The starting design is a 66-residue minibinder that rests a helix and several loops against its target, the protein Bacteriocin-protection, YdeI or OmpD-Associated. Nothing here was measured: all structures and effects on binding are a model's predictions.

Target sequence: MTELGLHTVLWGSGPAAAIVLSDEQVESLGAGKAFPVSVTIGGRTARLRVARMGGKNLIGFSKAVRAELGVEIDQEVDAVIAVDTAERTVEEPPALAEALDADPALRGAFDALSYTARKEHARTVAEAKQEATRERRLARIIESLRG

Starting binder sequence: MLKFIDSFLLRDAEGYPVYVLIYQTEDGKYVFELKDANKPIPFVPEDEDYASADDAFLDAMRILSE

The binder's helix lies across the target's strands near Ala16 and Gly60, while its Asp12 and Asp36 meet the start of a target helix around Ser114 to Ala117. Each variant is made from, and compared with, the best design so far, called the reference.

What does E66M do at the binder's tail, where Glu66 forms a salt bridge with target Lys119 and sits near the like charge of Glu120? Computed binding goes down. Methionine keeps the backbone hydrogen bonds to target Arg88 and Tyr115 but loses the bridge, which probably outweighs any relief from repulsion.

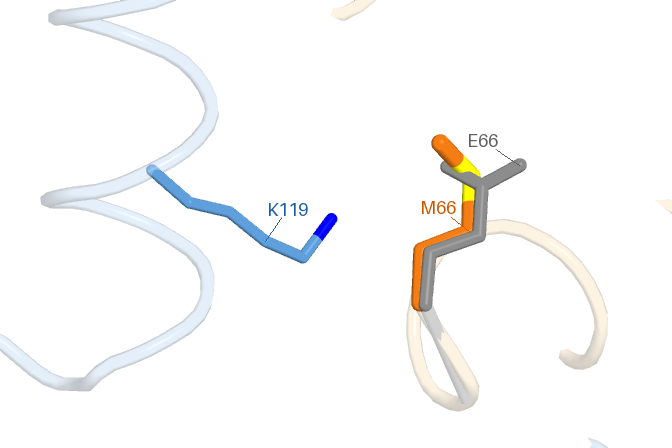
E66M beside target Lys119, with the old side chain gray, the new one orange and target residues blue. Dashes in these pictures mark polar contacts in a single prediction; only those that persist from model to model count as bonds in the text.

How does R11V fare, given that binder Arg11 hydrogen-bonds to target Arg49 through its backbone? It brings computed binding down. That bond survives, but neighboring binder Asp12 loses its bond to the backbone of target Tyr115, so the branched valine may shift the local geometry.

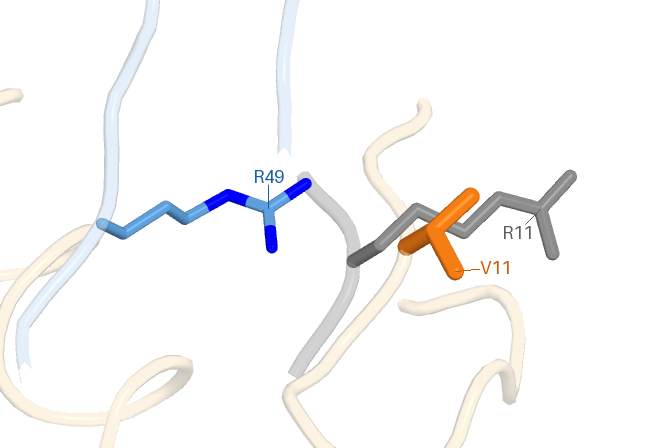
R11V with target Arg49.

What if E66F puts an aromatic ring in place of the glutamate paired with target Lys119? Computed binding falls sharply, and the binder has no reliable placement. The ring cannot form a salt bridge, and its bulk may add to the cost.

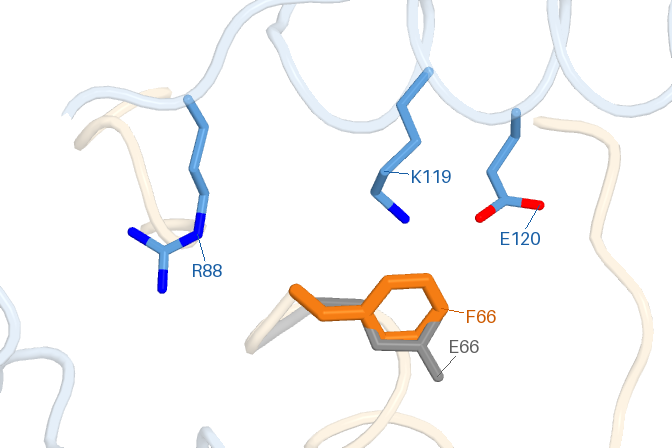
E66F among target Arg88, Lys119 and Glu120.

Binder Glu14 lies against target Arg88, Tyr115 and the similarly charged Glu87, so what follows from E14Q? Computed binding goes down. Glutamine keeps a hydrogen bond to the Arg88 backbone and adds one to target Arg118, but stops packing against Glu87 and Arg88. That fit may matter more than the charge clash.

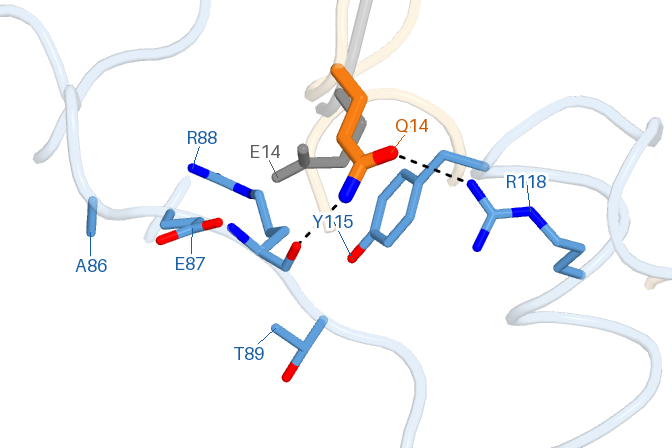
E14Q with target Glu87, Arg88, Tyr115 and Arg118.

What happens when L58K replaces the binder leucine covering target Ala16, Ala17, Gly60 and Ser62? Computed binding drops, with no dependable arrangement of the complex. These small, uncharged residues probably offer nothing to compensate for burying a charge.

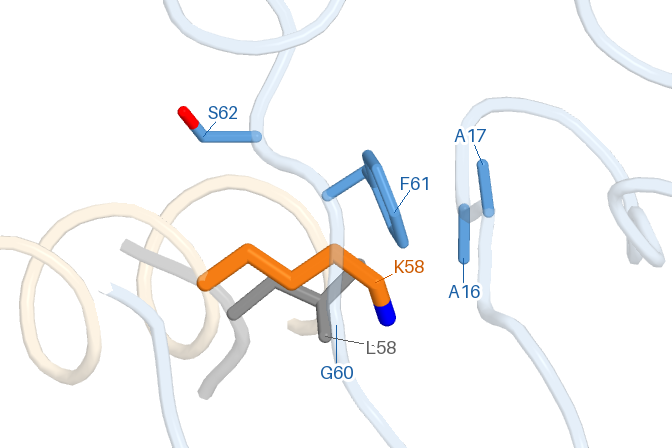
L58K over target Ala16, Ala17, Gly60 and Ser62.

How does D12K play out, when binder Asp12 hydrogen-bonds to target Thr116 and the backbones of Tyr115 and Thr116? Computed binding goes far down, and the model cannot settle on a pose. Exposed backbone NH groups at the start of a helix suit a carboxylate, which likely makes lysine a poor substitute.

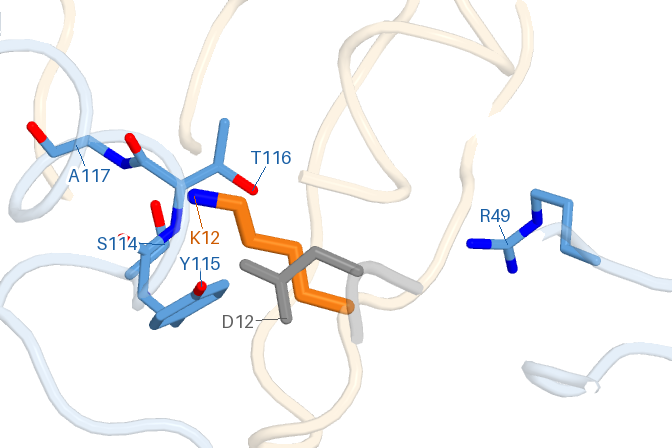
D12K laid onto the reference's pose, near target Tyr115 and Thr116.

And D36I, at the binder aspartate that touches target Ala117 and hydrogen-bonds to both the side chain and backbone of Ser114? The fall in computed binding is large. No trustworthy pose emerges, plausibly because isoleucine's side chain can make neither bond.

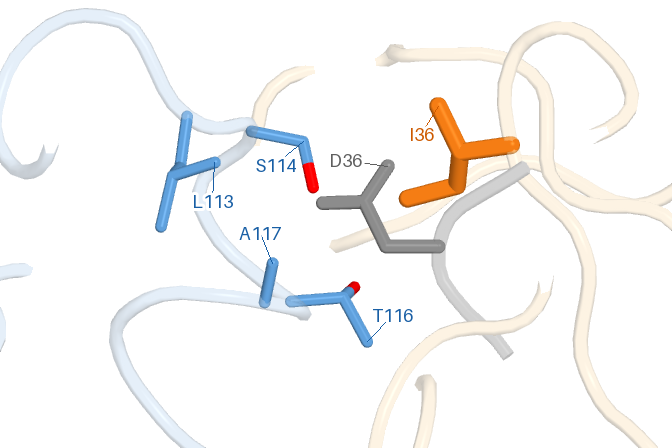
D36I beside target Ser114 and Ala117.

What does L64F change, when binder Leu64 only grazes target Arg49 and Thr116? Computed binding drops steeply, leaving the binder's position uncertain. Such light contacts do not explain the result, though there may be too little room for a ring.

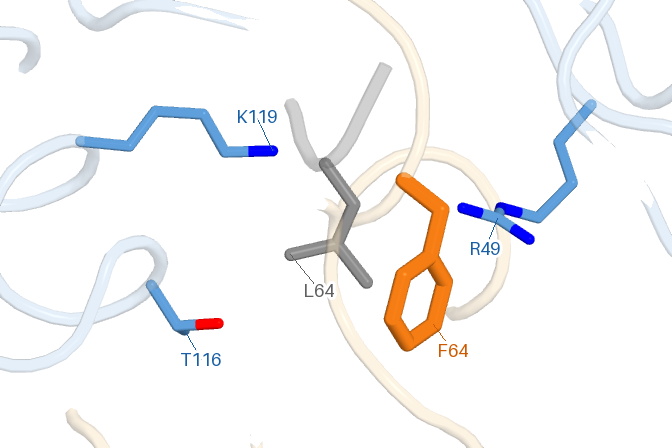
L64F with target Arg49, Thr116 and Lys119.

What about L58F, at the binder leucine lying over target Ala16, Ala17, Gly60 and Ser62? Computed binding goes up, and this variant becomes the reference. Phenylalanine rests on target Ala16, Ala18 and Gly60, while binder Ala51 gains contact with target Pro15. The small target side chains probably leave a shallow surface that a broad, nonpolar ring covers well.

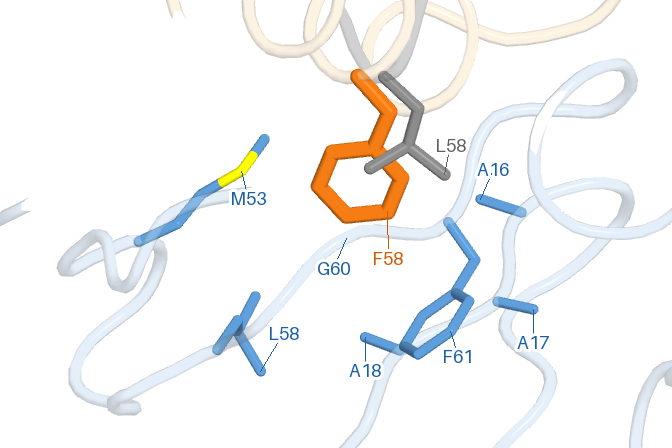
L58F over target Ala16, Ala18 and Gly60.

What comes of D54M+D59E, where binder Asp54 just brushes target Ser13, Ala16 and Met53, and binder Asp59 scarcely reaches target Ser62? Computed binding rises, and both edits are carried forward. Met54 packs against Ala16, and Glu59 hydrogen-bonds to Ser62. Binder Glu48 also gains a salt bridge to target Lys63, as binder Glu46 loses its hydrogen bonds in that area. Longer reach may help, but neither edit can be credited alone.

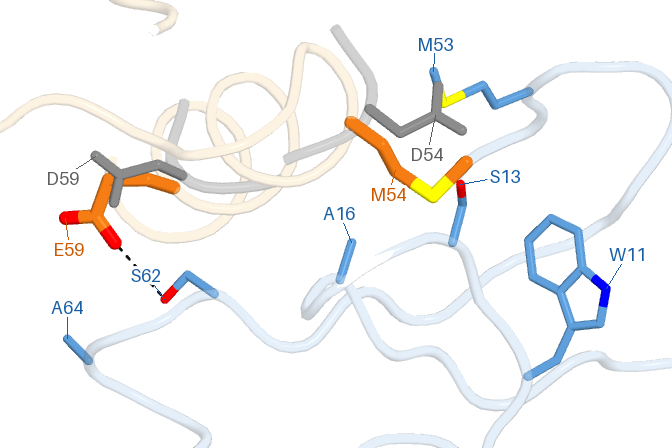
D54M+D59E with target Trp11, Ala16, Met53 and Ser62.

How does V44L affect the binder loop where Val44 touches target Thr124? Computed binding goes up, making this the new reference. Leucine keeps that contact, reaches target Glu127 and makes a backbone hydrogen bond to Arg123. Its extra length seems to seat the loop better along the target helix.

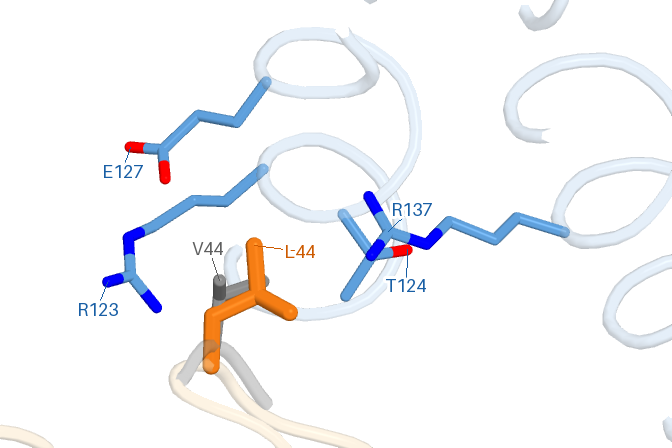
V44L beside target Arg123, Thr124 and Glu127.

What if L64D gives the binder an acid where leucine lightly touches target Arg49 and Thr116? Computed binding plunges, and no pose is convincing. Since phenylalanine also fares badly here, leucine's size and nonpolar character may support the binder's own structure.

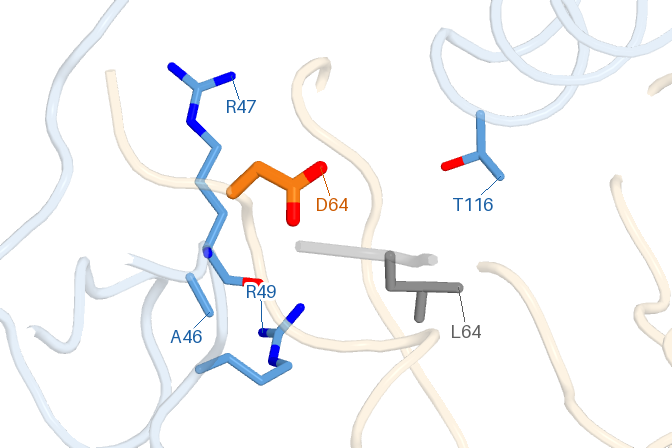
D64 from the edit L64D, laid onto the reference's pose near target Arg49 and Thr116.

Binder Ile63 leans on target Glu120 and bonds through its backbone to Lys119, so what does I63R do? It sends computed binding far down. Arginine keeps the backbone bond and forms a salt bridge with Glu120, but approaches positively charged target Arg123, and binder Leu44 loses its packing on target Thr124 and Glu127. Repulsion and a disturbed loop probably cost more than the bridge returns.

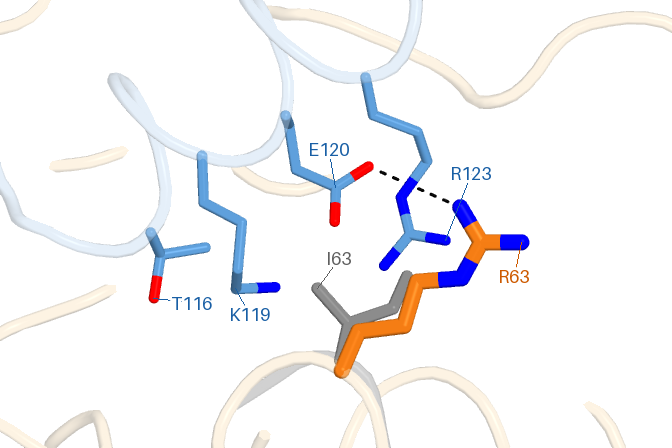
I63R among target Lys119, Glu120 and Arg123.

What is the effect of Y16N, at the binder tyrosine resting on target Ser114 and Tyr115? Computed binding is about level, and the reference stays. Asparagine still touches Ser114 and hydrogen-bonds to the Tyr115 backbone, perhaps making up for the missing ring.

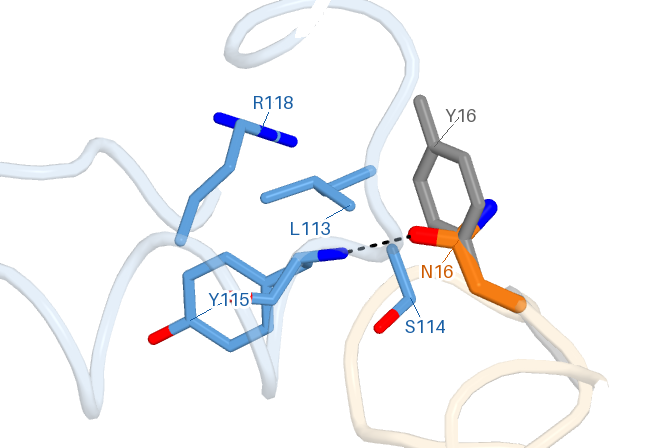
Y16N beside target Ser114 and Tyr115.

How does R11E fare, reversing the charge of the binder residue whose backbone bonds to target Arg49? Computed binding hardly moves, and the edit is not kept. The bond persists, suggesting that valine's earlier cost comes from shape more than from lost charge.

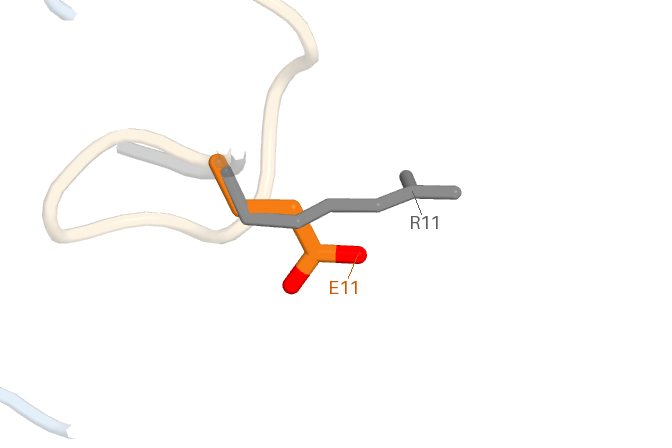
R11E, with no target residue near enough to be drawn.

What does R11E+Y16N do, editing together the binder residues that meet target Arg49, Ser114 and Tyr115? Computed binding stays much the same, so the reference stands. Each new residue makes the contacts it makes alone, and the pair shows no sign of cooperating.

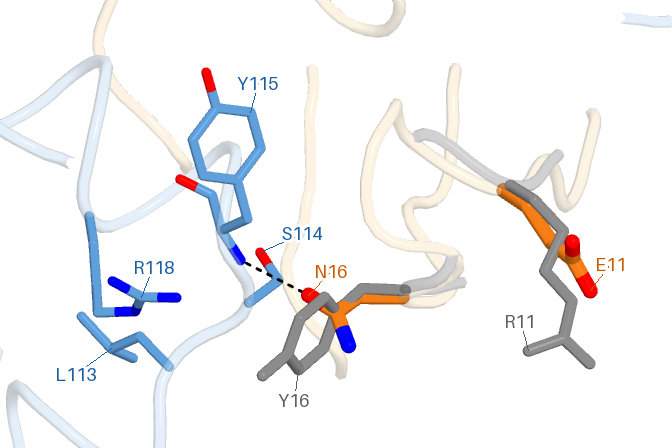
R11E+Y16N with target Ser114, Tyr115 and Arg118.

What happens when Y50F removes the hydroxyl from binder Tyr50, which lies against target Lys63? Computed binding is essentially unchanged, and tyrosine stays. Phenylalanine makes no lasting contact with the target, so the original contact probably contributes little.

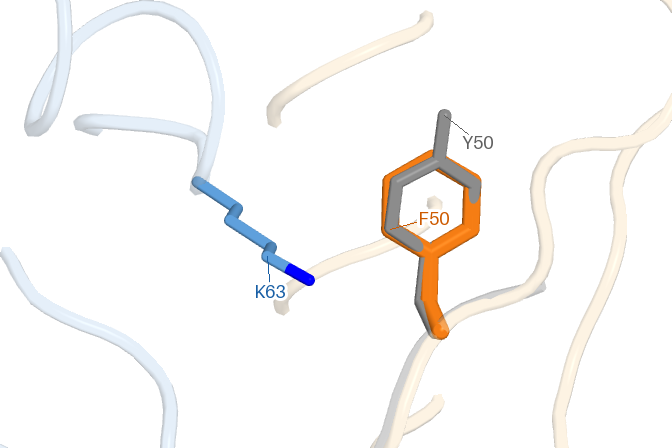
Y50F near target Lys63.

How does I41L turn out, reshaping the binder side chain that sits on target Ala117 and Glu120? Computed binding goes down. Leucine touches target Thr116 and Ala117 instead, while binder Leu44 leaves target Glu127 and binder Glu46 loses a salt bridge to target Arg137. The altered branching may displace the rest of the loop.

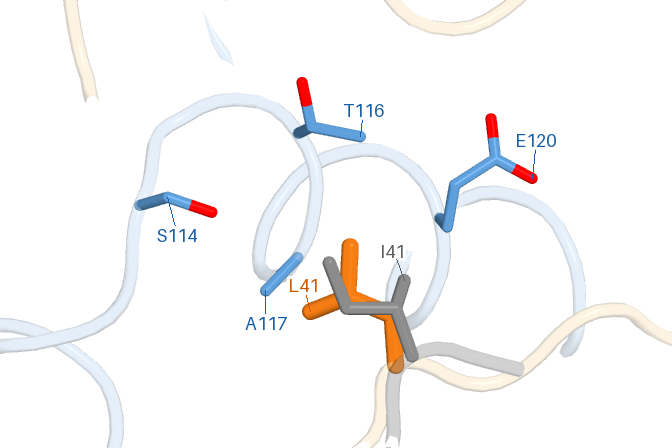
I41L with target Thr116, Ala117 and Glu120.

What does A51G do to the binder, whose Ala51 touches target Pro15? Computed binding holds about steady, and the reference is retained. Glycine only skims the proline, suggesting that the methyl group adds little.

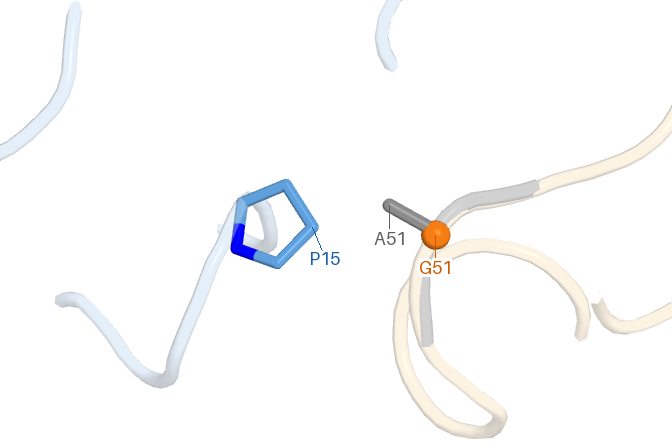
A51G beside target Pro15.

The best design overall carries V44L+D54M+L58F+D59E. Its computed binding is far above that of the starting design, and its interface is predicted with confidence.

Final binder sequence: MLKFIDSFLLRDAEGYPVYVLIYQTEDGKYVFELKDANKPIPFLPEDEDYASAMDAFFEAMRILSE

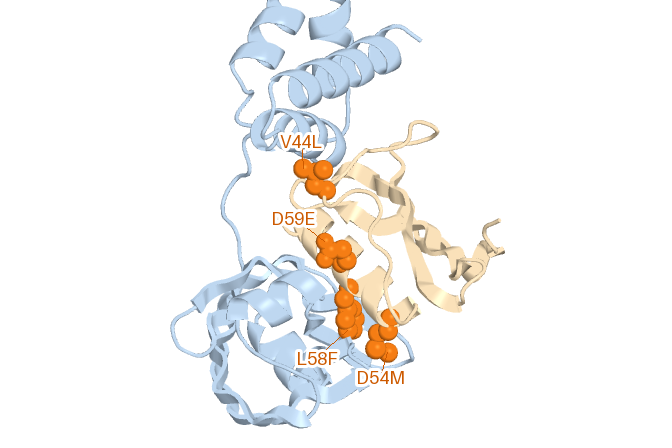
The final complex, with the target pale blue, the binder pale orange and side chains that differ from the start as orange spheres.

Against this target, the predictions favor nonpolar cover combined with well-placed acids. On the binder's helix, that means an aromatic Phe58 over target Ala16, Ala18 and Gly60. It also means Met54 against target Trp11 and Ala16 together with Glu59 at target Ser62, a pair tested only jointly. In the binder's loop, Ile41 and Leu44 are the favored shapes along the target helix. Binder Asp12 and Asp36 supply hydrogen bonds around target Ser114 to Thr116, Glu14 fits against target Arg88, and Glu66 pairs with target Lys119.

Binder positions 16, 50 and 51 tolerate the edits tried, and position 11 accepts glutamate but not valine. The predictions argue against giving up those anchoring acids, placing a positive charge at binder position 58 or 63, or exchanging Leu64 for a ring or an acid, however little of the target it seems to touch.